The target is the bacterial CRISPR type III-A protein Csm2.

Target sequence: MDIQNQMGNIGSEVGRAIIAKREGNEERFEGALRRALDLFSATTEVLIEQKSPRAREVLRAKDQFLRLFFDGKFESDADNIDRYFYQFALAARSKK

Starting nanobody, numbered sequentially rather than by an antibody scheme: QVQLQESGGGLVQAGGSLRLSCTTSGRTDFIARLSWFRQAPGEEREFVGAINLVRGSTDYADSVKGRFTISRDNAKNTFYLQMNSLKTEDTAVYYCAAKRISARSSSGSEDYWGQGTQVTVSS

In silico complex, binder last:
Amino acid sequence: MDIQNQMGNIGSEVGRAIIAKREGNEERFEGALRRALDLFSATTEVLIEQKSPRAREVLRAKDQFLRLFFDGKFESDADNIDRYFYQFALAARSKK
Amino acid sequence: QVQLQESGGGLVQAGGSLRLSCTTSGRTDFIARLSWFRQAPGEEREFVGAINLVRGSTDYADSVKGRFTISRDNAKNTFYLQMNSLKTEDTAVYYCAAKRISARSSSGSEDYWGQGTQVTVSS
Repeated sequence: MDIQNQMGNIGSEVGRAIIAKREGNEERFEGALRRALDLFSATTEVLIEQKSPRAREVLRAKDQFLRLFFDGKFESDADNIDRYFYQFALAARSKK
Repeated sequence: QVQLQESGGGLVQAGGSLRLSCTTSGRTDFIARLSWFRQAPGEEREFVGAINLVRGSTDYADSVKGRFTISRDNAKNTFYLQMNSLKTEDTAVYYCAAKRISARSSSGSEDYWGQGTQVTVSS
């Protein structure tokens, strides 16, 4: 599995969750959250199996993403989290 | 969505120990925090301790630090409150509670509550 594409896919769901949060759309939020968490789990499992130091970075990013929605970090951190994941999408496309 | 069920309450002598259980059912993927609260007769409900499921860290009220320990068993969907060195002032109804990750809720209030279990510490 290509890790750059997996991180880009996570970023898509993170972005959808942020938009759904701003709209107060619980159904779309929970859908995006579930898909993001599934992707985080799959990506983390691969990175841990490979003994990659990036596993810690991804787990930290997951923590910061979730805190947007239960720990009062949304207004301060949402744009930074979105930008962080967007860079993986850019990197994946530039390697075509 | 999330249902919480306490058990393990009862009568115990001061200095004794008791372990409370809280069994969760439903979607634990969306629960960010599991907590214990207590309410003595004529008192306001007070925080006892919590486990943050995102970080895995625990936090305790000063009145119970060093005596009470929260732990969990993910395979059984159960979390515990181990209460040691019990005092008569620990007498209360104990509630487990959960905070959910949600698009509309960012408050500190818990979203789901159990029915409570009585703990009575005799002198």

Every structure and outcome here is a computer prediction, and none is a laboratory measurement.

Should we expect F30Y to change binding or leave it intact? The prediction is a change much for the worse. The binder's Phe30, in CDR1, rests against target Leu33, and with tyrosine no reliable complex emerges. The added hydroxyl may be unwelcome beside this nonpolar side chain.

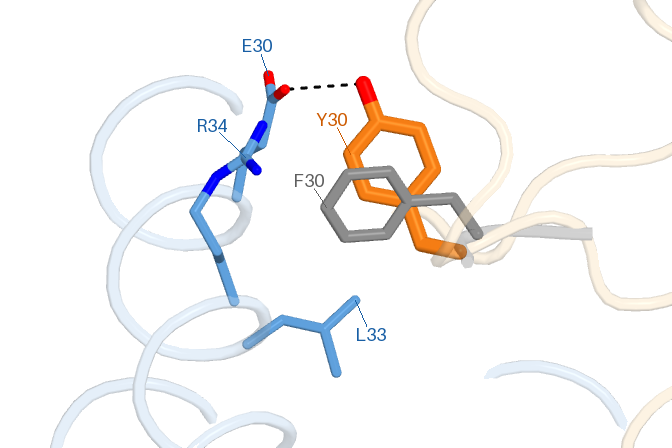
F30Y, with the old side chain in gray, the new one in orange, and target Glu30, Leu33 and Arg34 in blue. Only one of the repeated predictions is pictured each time, with dashes for its possible hydrogen bonds; the text goes by what most predictions agree on, which may be fewer bonds.

Can you tell whether F30G damages the interface? Yes, predicted binding suffers badly. Glycine removes the side chain that meets target Leu33, and the binder's placement becomes uncertain. Lost hydrophobic contact and a floppier loop could both contribute.

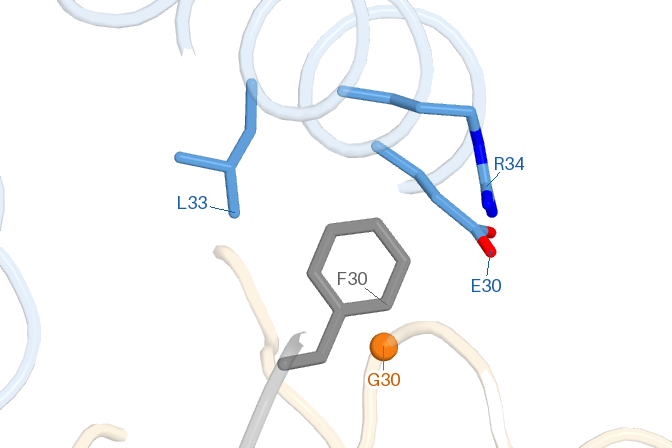
F30G beside target Glu30, Leu33 and Arg34.

How does S102H compare with the baseline, the best design so far? It probably underperforms. Ser102 in the binder's CDR3 only grazes target Glu26, Phe29 and Phe69, yet histidine leaves the docking unresolved. Perhaps there is too little room for a ring.

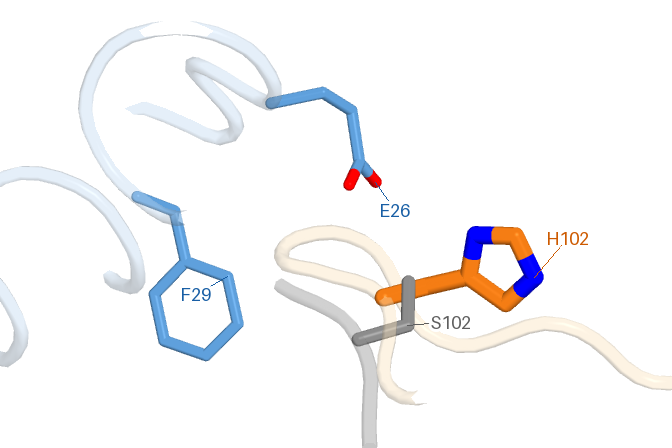
S102H beside target Glu26 and Phe29.

Does V54M improve binding? No, it is predicted to be roughly neutral, and valine stays. The binder's Val54, in CDR2, touches target Asp63, Leu66 and Phe70, whereas methionine keeps only Leu66. Nonpolar contact with that leucine may be enough here.

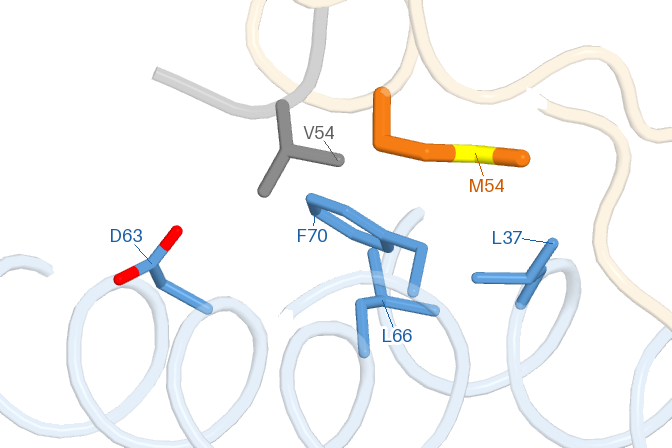
V54M among target Leu37, Asp63, Leu66 and Phe70.

R55W: keep or toss? Toss, as modelled binding worsens, so the starting design remains the baseline. The binder's Arg55, in CDR2, forms a salt bridge with target Asp63 and lies against the like-charged target Arg67. Tryptophan yields no dependable pose, suggesting that the bridge is worth more than relief from repulsion.

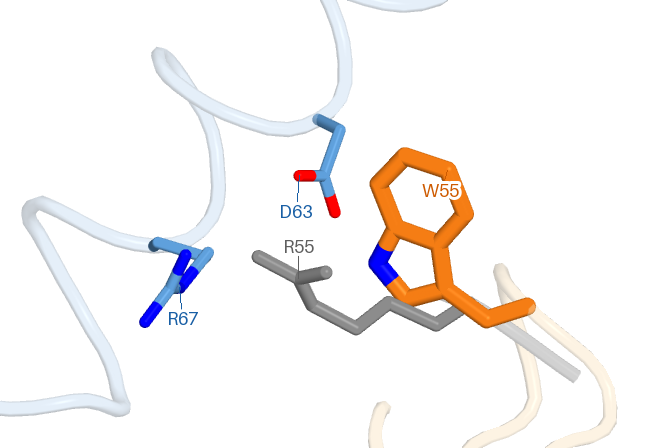
R55W laid onto the baseline's pose, with target Asp63 and Arg67.

Should we expect F30M with R104S to alter binding? Yes, the prediction improves, and both mutations enter the baseline. The binder's flexible Met30 keeps the contact with target Leu33 and also reaches target Glu30 and Arg34. In CDR3, Arg104 only brushes target Gly24 and Glu26, while Ser104 hydrogen-bonds to that glutamate, including through backbone.

The charges rearrange too. Binder Arg27 gains a salt bridge to target Asp38, which now also lies near the like-charged binder Asp29. Binder Arg100 switches its bridge from target Glu30 to Glu26, binder Arg55 loses its bridge to target Asp63, and binder Ala103 stops packing against target Glu26. Neither mutation can take the credit alone.

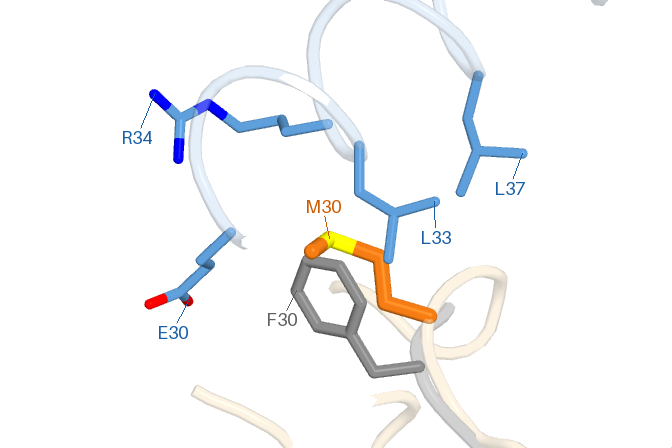
F30M among target Glu30, Leu33, Arg34 and Leu37.

Would you say that V54I with I101L harms the interface? Yes, binding is expected to suffer. The binder's Ile54 touches target Leu66 and Phe70, just as valine does. In CDR3, Ile101 nestles among target Phe29, Leu33, Phe69 and Phe70, and leucine loses Phe29. Meanwhile, binder Arg27 gains a hydrogen bond to the backbone of target Arg34, and binder Ala103 regains its packing with target Glu26. The lost aromatic contact may outweigh these gains, though neither mutation is tested alone.

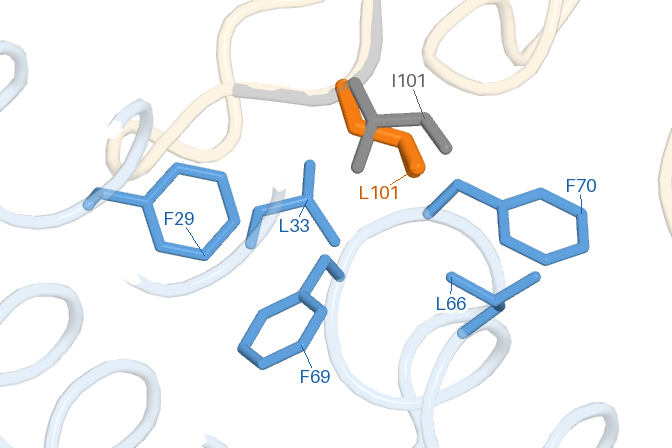
I101L among target Phe29, Leu33, Leu66, Phe69 and Phe70.

How does R27H with R100N measure up to the baseline? It probably falls far short. The binder's Arg27, in CDR1, leans on target Arg34 despite their shared charge and pairs with target Asp38, while Arg100 in CDR3 pairs with target Glu26. The variant cannot be placed with confidence, plausibly because two largely neutral residues cannot replace those salt bridges.

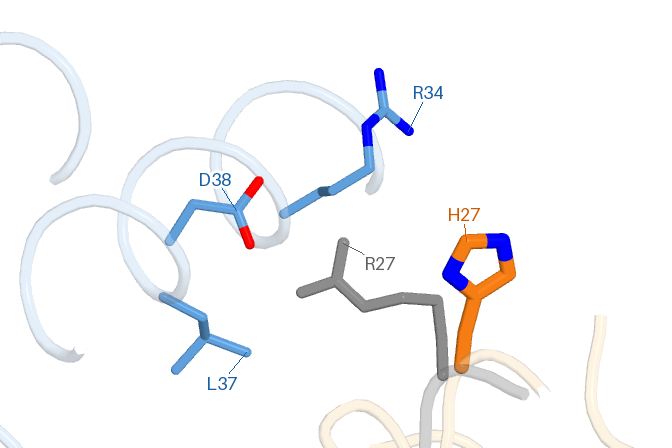
R27H laid onto the baseline's pose, with target Arg34, Leu37 and Asp38.

Does M30F with S102T strengthen binding? No, it makes predicted binding much worse, with no settled complex. The binder gives up the methionine spanning target Glu30, Leu33 and Arg34, and adds a methyl group near target Glu26, Phe29 and Phe69. Phenylalanine is tolerated in the starting design, so crowding at binder position 102 is a suspect, but either mutation could contribute.

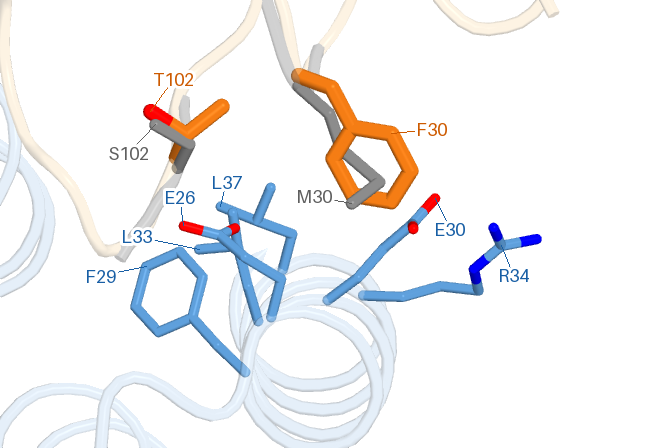
M30F and S102T with target Glu26, Phe29, Glu30, Leu33, Arg34 and Leu37.

A32Y with R55W: keep or toss? Toss, because computed binding drops sharply. The binder's Ala32, in CDR1, touches target Phe70, and its Arg55, still near target Arg67, now forms a salt bridge with target Asp71. The variant has no convincing pose. R55W is already unfavorable in an earlier step, so this says little about tyrosine itself.

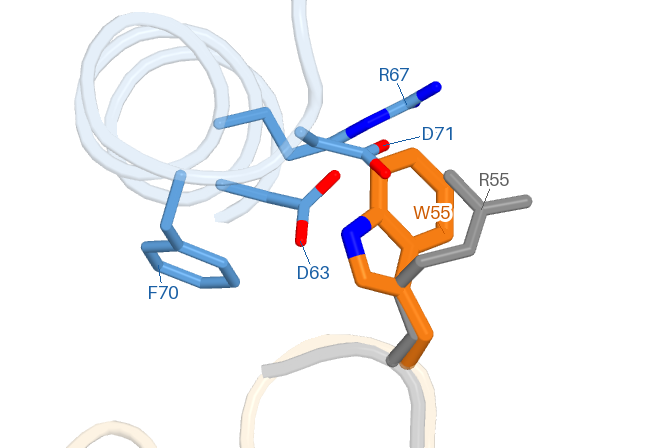
R55W laid onto the baseline's pose, with target Asp63, Arg67, Phe70 and Asp71.

Should we expect D29I with S102N to leave binding intact? No, the prediction is far worse. Replacing Asp29 in the binder's CDR1 removes a negative charge near target Asp38, yet the docking becomes uncertain. Asparagine is another larger replacement for binder Ser102, which fits the idea of limited room near target Glu26 and Phe29 without proving it.

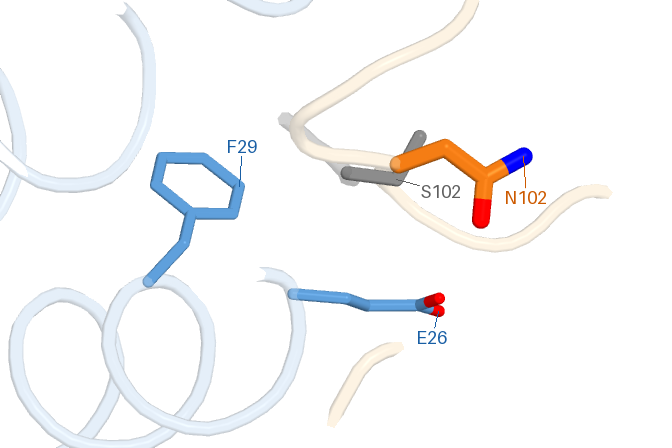
S102N beside target Glu26 and Phe29.

Can you tell whether D29N with S106N damages the interface? Yes, modelled binding suffers severely. The binder's Asp29 sits near target Asp38, and its Ser106, in CDR3, has no consistent partner on the target. These contacts do not explain why the variant lacks a reliable pose.

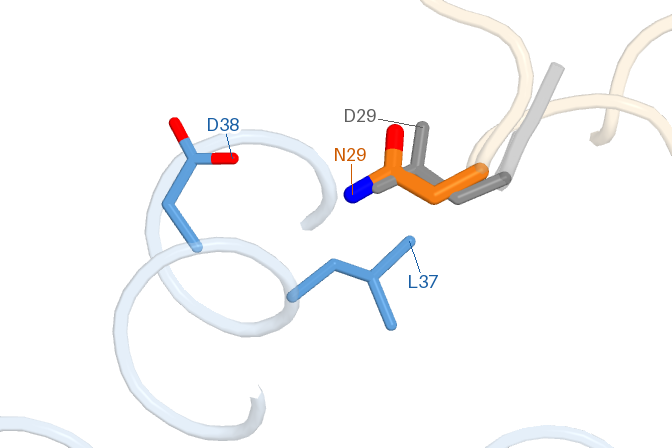
D29N beside target Leu37 and Asp38.

How does R27Q with I101M fare against the baseline? It probably does far worse, and its position on the target is unresolved. Glutamine lacks the charge that binder Arg27 offers target Asp38. Methionine may also fit among target Phe29, Leu33, Phe69 and Phe70 less snugly than the binder's branched Ile101. Either could be responsible.

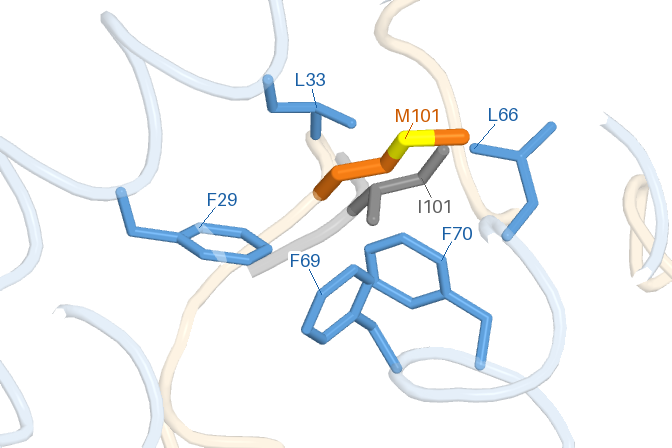
I101M among target Phe29, Leu33, Leu66, Phe69 and Phe70.

Does R100Y improve binding? No, predicted binding is much weaker. Tyrosine cannot reproduce the salt bridge from binder Arg100 to target Glu26, and no trustworthy complex emerges. As a single mutation, this is more direct evidence that the arginine matters, probably through its charge.

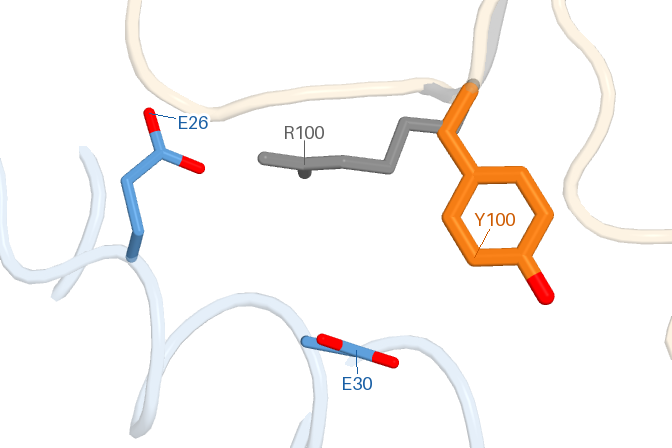
R100Y beside target Glu26 and Glu30.

D29K: keep or toss? Toss, since expected binding falls steeply. Lysine could in principle turn the repulsion between binder Asp29 and target Asp38 into attraction, but the binder finds no clear placement. The contacts offer no explanation, though aspartate might help shape the loop.

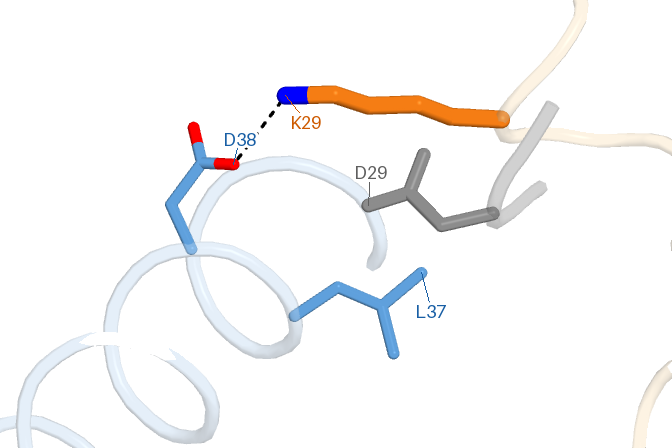
D29K beside target Leu37 and Asp38.

Should we expect A32W to change binding or leave it intact? The prediction is a change much for the better, and the mutation joins the baseline. The binder's Ala32 and Trp32 both rest on target Phe70, so no new partner accounts for the gain. The broad indole ring plausibly buries more of that phenylalanine than a methyl group can. The earlier step with tyrosine here also carries R55W, so it cannot show whether other aromatics would serve.

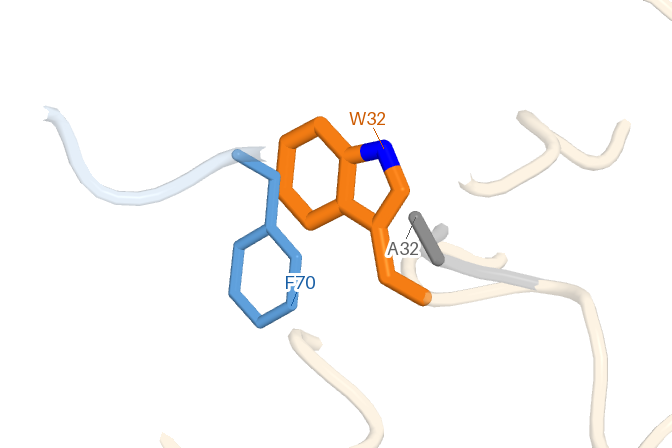
A32W beside target Phe70.

Would you say that A103D harms the interface? Yes, binding is predicted to suffer greatly. The binder's Ala103, in CDR3, makes backbone hydrogen bonds to target Lys21 and Glu26 and tucks against target Lys21 and Phe29. Aspartate leaves no dependable pose, perhaps because it pushes a larger, charged group toward an aromatic ring and another acid.

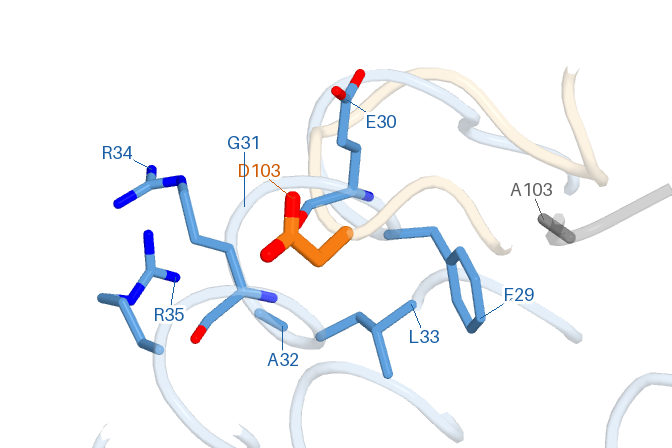
A103D laid onto the baseline's pose, with target Phe29 through Arg35.

The best design overall carries F30M, A32W and R104S. It has a confidently modelled interface and is predicted to bind far better than the starting nanobody.

Final sequence: QVQLQESGGGLVQAGGSLRLSCTTSGRTDMIWRLSWFRQAPGEEREFVGAINLVRGSTDYADSVKGRFTISRDNAKNTFYLQMNSLKTEDTAVYYCAAKRISASSSSGSEDYWGQGTQVTVSS

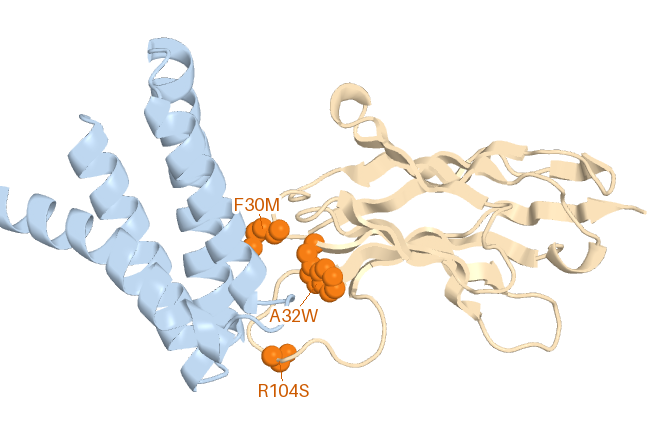
The final complex, with the target in pale blue, the binder in pale orange and the side chains changed by F30M, A32W and R104S as orange spheres.

Against Csm2, the predictions favor a binder that covers the nonpolar side chains on and beside the target's helices. Binder Trp32, on target Phe70, gives the clearest single gain. The binder's branched Ile101 meets target Phe29, Leu33 and Phe69, and its Met30 lies across target Glu30, Leu33 and Arg34. Binder position 54, on target Leu66, accepts valine or methionine, at least in the starting design.

They also favor polar anchors around that patch: binder Arg27, Arg55 and Arg100 pair with target Asp38, Asp71 and Glu26, respectively. Small residues suit binder positions 102 to 104, where Ala103 and Ser104 hydrogen-bond to target Glu26.

In the binder, the predictions argue against tyrosine or glycine at position 30, extra bulk at 102, aspartate at 103 and loss of the anchoring arginines. They also favor keeping its Asp29, even though it sits near a like charge on the target.